The target is a bacterial DUF2249 domain-containing protein.

Target sequence: MTLAEIVVDGRGLEHPEPLERVLAALDELQPGQQLRFLIHRQPYPLYDILHRHHYRYKVTEVTDGNFEILISPP

Starting nanobody sequence: QVQLVESGGGMVQPGGSLRLSCAASGFNIRFSDMSWVRRAPGKGPEWVSTISLLRGTTSYADSVKGRFTISRDNAKNTLYLQMNSLKPEDTALYYCTAIVYLSLFPPDGLLLYWGQGTQVTVSS

This is the structural model for those sequences.
């Protein structure tokens, strides 16, 4: 059984909601599961947090300048 | 608007225990990196312990490992430092610090806040 991908859509949310949602989701992320974070600008502070905690991530710029960050547990 | 208020310091004999508290307001400590830092007389600041914004992972300076325990109560928005087996070398002003992430976007990246400190004195 493959675990379902967690999706967090931070687009259109006011501070600090996108940050809090993605961090809460990261705490629930299981081995073998991925988190897909949707956001409308580069979330550079998130990359610092992910790096310091040894998460792997891939950033894709999608149409209209939005970003999709696919995050895997350490 | 962010405020950190330490309490629980005092005078204690060697081998004694104290619990420090840091009441936070203006942000949610659940999503911040929280630390204790101490300044002994005539010395610069020394990092003591950190509890991480992710999974609550804790870390300690070698000088306090096994004797001090950092923890938090998210419902009370309060950080704690349980200090056991206290030594004269632990005498210091203890500060609560927070790295607060205001936004995922620059220029509102992160800010470092300090409390005013609470005095711990360990003497015979």
């Amino acid at each position: 059984m493959t675990l379902a991908e967690i999706v967090v859509d931070g687009r259109g949310l006011e501070h600090p909601e996108p940050l809090e949602r993605v961090l809460a989701a990261l705490d629930e992320l299981q081995p073998g599961q991925q988190l897909r974070f949707l956001i409308h600008r580069q979330p550079y502070p998130l990359y610092d947090i992910l790096h310091r905690h040894h998460y792997r991530y891939k950033v894709t710029e999608v149409t209209d300048g939005n970003f999709e960050i696919l995050i895997s547990p350490p | 608007q962010v405020q950190l208020v330490e309490s629980g310091g005092g005078m204690v004999q060697p081998g004694g225990s104290l619990r420090l508290s840091c009441a936070a307001s203006g942000f949610n400590i659940r999503f911040s990196d929280m630390s204790w830092v101490r300044r002994a007389p005539g010395k610069g600041p020394e990092w003591v312990s950190t509890i991480s914004l992710l999974r609550g992972t804790t870390s300690y300076a070698d000088s306090v490992k096994g004797r001090f325990t950092i923890s938090r109560d998210n419902a009370k928005n309060t950080l704690y430092l349980q200090m056991n087996s206290l030594k004269p070398e632990d005498t210091a002003l203890y500060y609560c610090t927070a790295i607060v992430y205001l936004s995922l976007f620059p220029p509102d990246g992160l800010l470092l806040y300090w409390g005013q400190g609470t005095q711990v004195t360990v003497s015979s």

Every structure and every shift in binding here comes from computation, not measurement.

## Position 105, valine

Let's begin with F to V at position 105, numbering each chain sequentially. This phenylalanine, in the binder's CDR3 loop, rests against the target's H15 and the stretch from I39 to P43.

The swap is predicted to be neutral, so the starting sequence remains our working design. Valine finds no stable partner, while the binder's L104 trades target P18 and F37 for R41. That rearrangement may offset the missing ring.

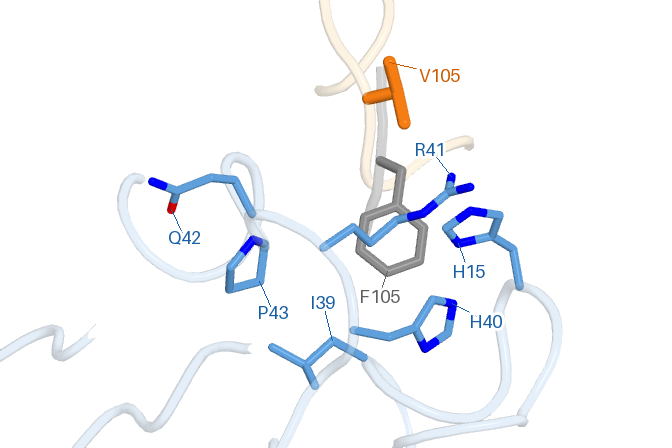
F to V at position 105, with the old side chain gray, the new one orange, and target H15 and I39 to P43 blue. Dashes in these pictures mark polar contacts in a single prediction; the discussion ignores those that don't recur across predictions.

## Position 30, threonine

In CDR1, we try R to T at position 30. The arginine forms a salt bridge with the target's D27.

Predicted affinity is lower. The mutant cannot be placed reliably on the target, so we can only infer that the charge pair helps anchor it.

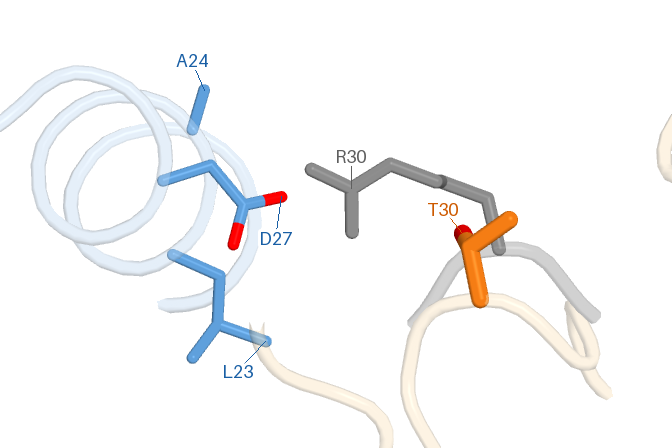
R to T at position 30, beside target L23, A24 and D27.

## Position 101, lysine

Next comes Y to K at position 101, in CDR3. The tyrosine lies against target L19 and I49 and hydrogen-bonds to R52.

The modelled interface deteriorates. Lysine touches target L19, P45 and I49, but brings its positive charge near R52, probably replacing a hydrogen bond with repulsion.

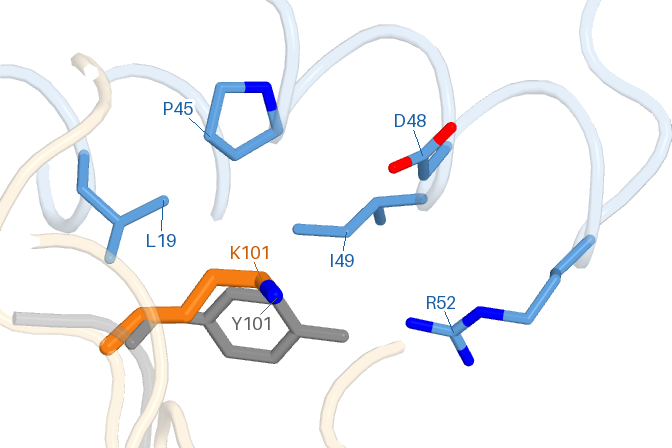
Y to K at position 101, among target L19, P45, I49 and R52.

## Position 101, aspartate

What about Y to D at position 101? Again we remove the tyrosine that meets target L19, I49 and R52.

This is also predicted to be deleterious, and the mutant's placement is too uncertain to read contacts from. Perhaps neither charge suits the greasy surface around target L19 and I49.

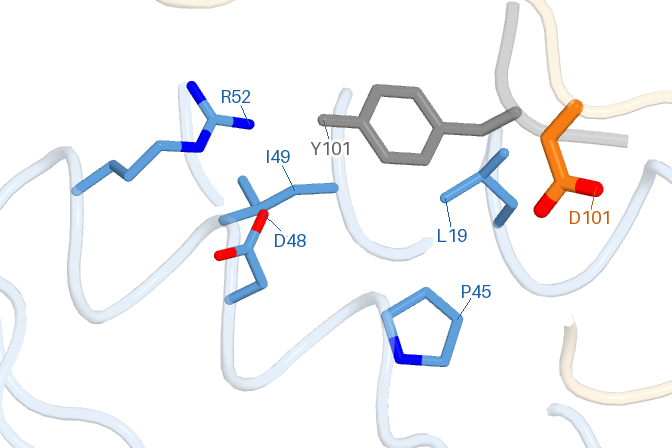
Y to D at position 101, overlaid on the earlier pose near target L19, I49 and R52.

## Position 52, glycine

Over in CDR2, S to G at position 52 removes a hydroxyl from a serine that hydrogen-bonds to target H53.

Predicted affinity hardly moves, and we keep serine. Glycine only grazes H53, but the binder's D33 picks up a hydrogen bond to that histidine, which may compensate.

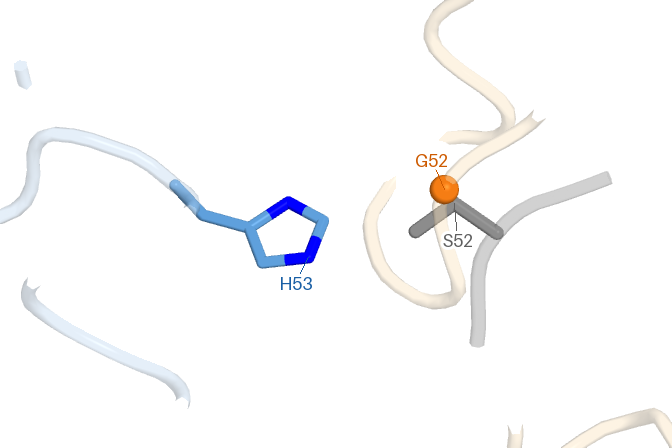
S to G at position 52, next to target H53.

## Position 105, tyrosine

Now take F to Y at position 105, adding a hydroxyl to the ring that contacts target H15 and I39 through P43.

The modelled interface comes out about even, so phenylalanine stays. Tyrosine retains only target R41, while the backbone of binder L102 gains a hydrogen bond to target H15. As with valine, phenylalanine's broad footprint seems replaceable.

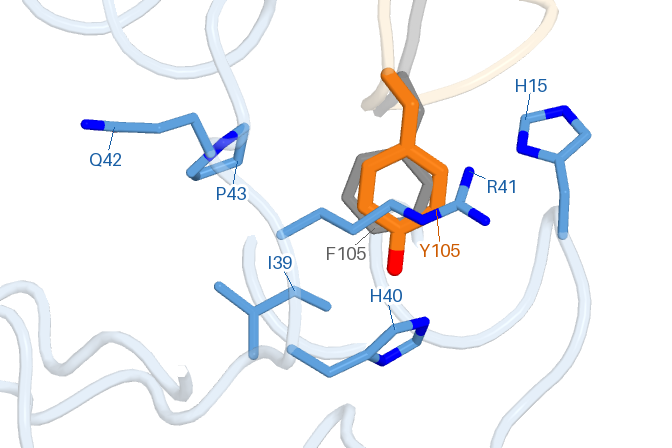
F to Y at position 105, with target H15 and I39 to P43.

## Position 53, isoleucine

Our next mutant carries L to I at position 53, where the CDR2 leucine sits against the target's helical residues L23 and I49.

The prediction is neutral, and the working design is unchanged. Isoleucine reaches the same partners, suggesting that this hydrophobic patch accepts either branching pattern.

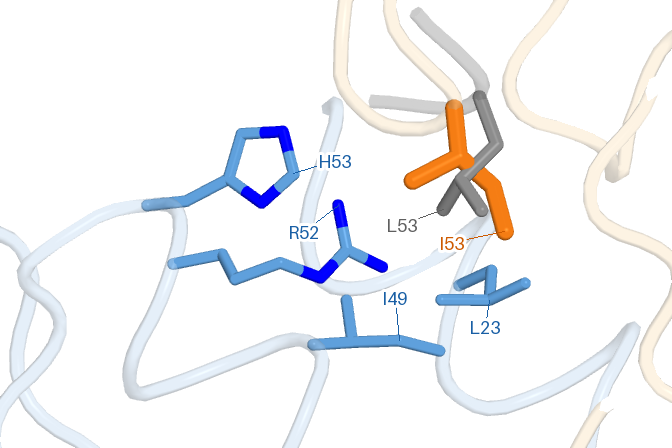
L to I at position 53, near target L23 and I49.

## Position 101, valine

Consider Y to V at position 101, replacing the tyrosine that leans on target L19 and I49 and bonds to R52.

Predicted affinity is much higher, and this becomes our working design. Valine nestles against target L19 and P45. The binder's backbone at 101 and 102 now hydrogen-bonds to target H15, and binder L110 reaches target D48. A small, uncharged, branched side chain plausibly lets the loop settle where its backbone can bond.

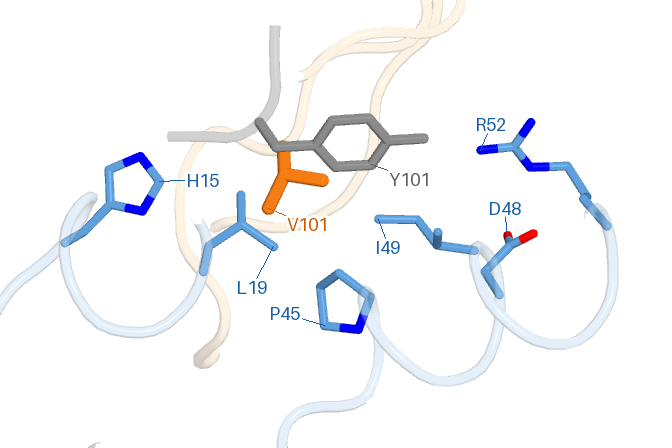
Y to V at position 101, among target H15, L19, P45, I49 and R52.

## Position 103, asparagine

With valine in place, we try S to N at position 103. This CDR3 serine now only brushes target H15 and P45.

The swap is predicted to be beneficial, and we carry it forward. Asparagine makes just as little contact, but binder V101 and L104 now press against target H15, and L104 adds a backbone hydrogen bond to it. The effect looks indirect, perhaps through loop shape.

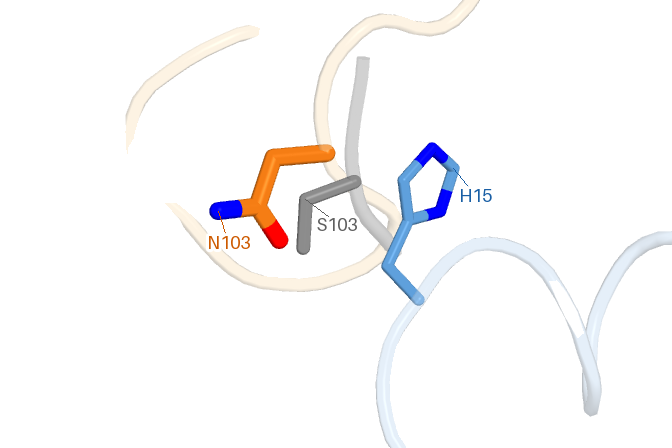
S to N at position 103, beside target H15.

## Position 55, tryptophan

Back in CDR2, we have R to W at position 55. The arginine lies against target D27, bonds to it through its own backbone, and hydrogen-bonds to the target backbone at D27 and L29.

Predicted affinity is essentially unchanged, so arginine remains. Tryptophan preserves the packing and its own backbone bond to D27, which may be the contacts that matter here.

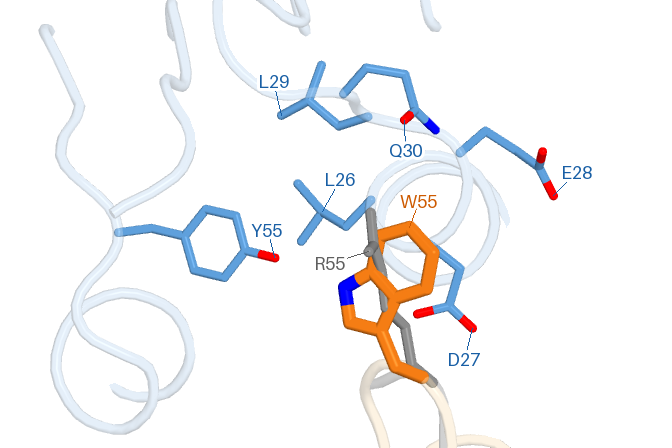
R to W at position 55, with target L26, D27, L29 and Y55.

## Position 104, threonine

This mutant has L to T at position 104. The CDR3 leucine fits against target H15, P18, L19 and P43, with a backbone hydrogen bond to H15.

The modelled interface deteriorates. Threonine holds no lasting contact, probably because it is too short and polar for this largely hydrophobic site.

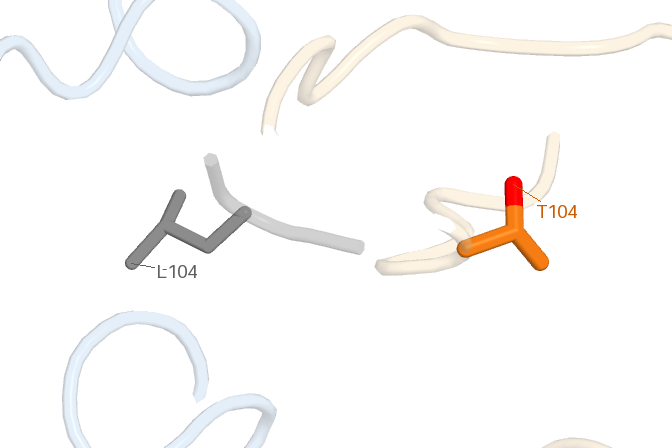
L to T at position 104, with the old binder overlaid on the new pose and no target residue near enough to draw.

## Position 104, tyrosine

Suppose we go larger, with L to Y at position 104, replacing the same leucine amid target H15, P18, L19 and P43.

Again predicted affinity is lower. Tyrosine spreads onto target I39, R41 and P45 and bonds to the backbone of L19, but gives up P18 and the hydrogen bond to H15. Binder F105 also loses its hold on target I39 through R41. The bigger ring seems to gain ground at its neighbor's expense.

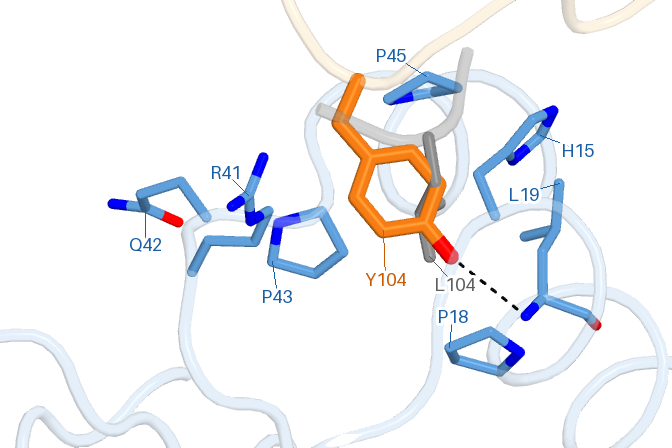
L to Y at position 104, among target H15, P18, L19, R41 and P43.

## Position 105, glutamine

Next door is F to Q at position 105. In the working design, this ring covers target I39, H40 and R41.

This swap is predicted to be deleterious. Glutamine keeps only R41, and binder L104 loses both its packing and its bond to target H15. Since valine and tyrosine were tolerated, hydrophobic character may matter more than shape, though those swaps were made in the starting loop.

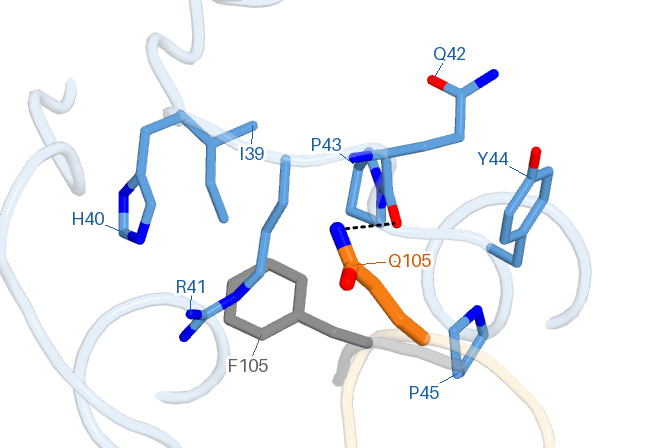
F to Q at position 105, along target I39 to P45.

## Position 101, phenylalanine

We turn to V to F at position 101. Valine touches target H15, L19 and P45, and its backbone bonds to H15.

The modelled interface deteriorates sharply. Phenylalanine keeps the backbone bond and target L19, but exchanges packing on H15 and P45 for I49. That echoes the original tyrosine, suggesting that an aromatic ring is too bulky to sit where valine does.

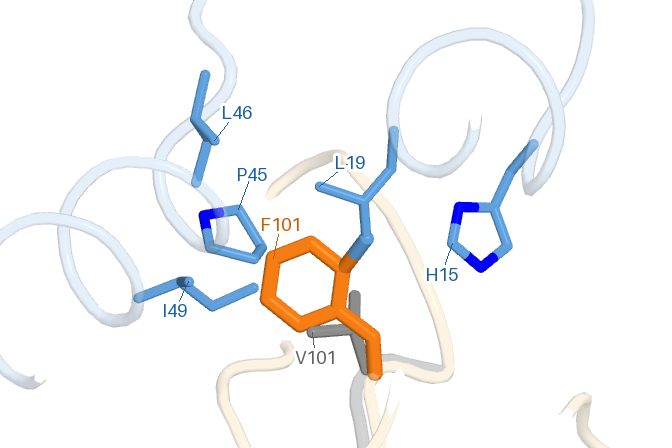
V to F at position 101, with target H15, L19, P45 and I49.

## Position 110, histidine

Farther along CDR3 comes L to H at position 110, where leucine rests on target P45 and D48.

Predicted affinity drops. Histidine merely skims target D48 and R52, and binder V101 and L104 no longer pack against target H15. The leucine may brace the loop in a way this more polar ring cannot.

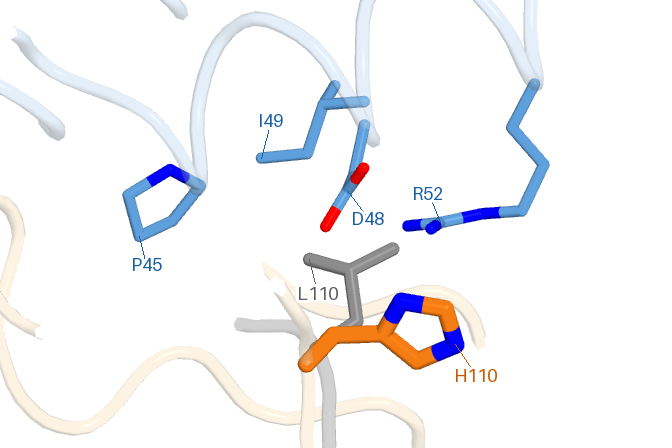
L to H at position 110, near target P45, D48, I49 and R52.

## Position 106, glutamate

Now consider P to E at position 106. This CDR3 proline lies against target Y44.

The modelled interface improves, and we adopt the swap. Glutamate scarcely touches target R41, Y44 and P45, and shows no salt bridge. Instead, binder L104 gains a backbone-to-backbone hydrogen bond with target Y44, and binder P107 takes over the packing there. Removing proline's constraint may let the backbone make that bond.

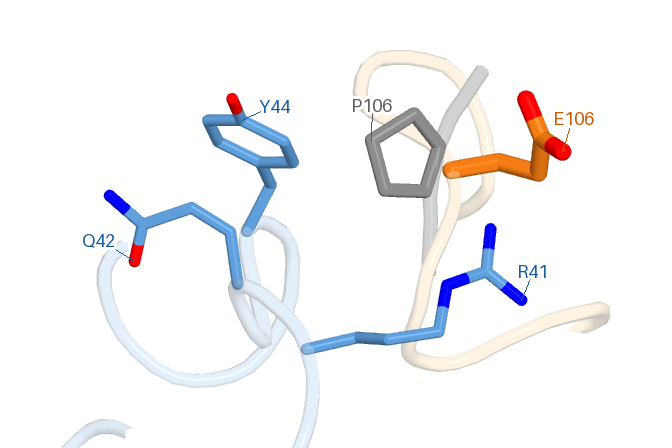
P to E at position 106, beside target R41, Q42 and Y44.

## What this target wants

The best design overall combines Y to V at position 101, S to N at position 103 and P to E at position 106. Its predicted affinity is far higher than the starting design's, and its interface is modelled with confidence.

Final sequence: QVQLVESGGGMVQPGGSLRLSCAASGFNIRFSDMSWVRRAPGKGPEWVSTISLLRGTTSYADSVKGRFTISRDNAKNTLYLQMNSLKPEDTALYYCTAIVVLNLFEPDGLLLYWGQGTQVTVSS

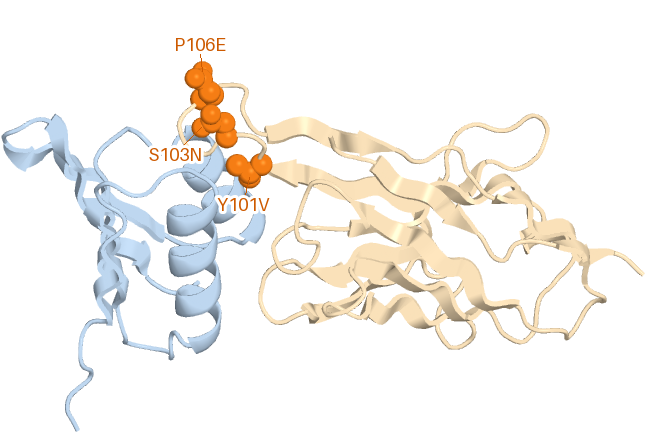
The final complex, with the target pale blue, the binder pale orange and the changed side chains as orange spheres.

So, the predictions favor a CDR3 whose backbone bonds to target H15 and Y44, supported by well-fitted hydrophobic side chains. On the binder, that means a compact valine at 101, leucines at 104 and 110, and probably a hydrophobic residue at 105. Asparagine at 103 and glutamate at 106 appear to help by positioning their neighbors.

Elsewhere, the predictions favor arginine at binder position 30, paired with target D27. Binder F31, L53 and L54 supply hydrophobic contact with the target helices, although only 53 was varied, while positions 52 and 55 each tolerate the swap tried.

What they argue against is charge or an aromatic ring at binder position 101, a small polar residue or a bulky ring at 104, glutamine at 105, histidine at 110, and giving up the salt bridge to target D27.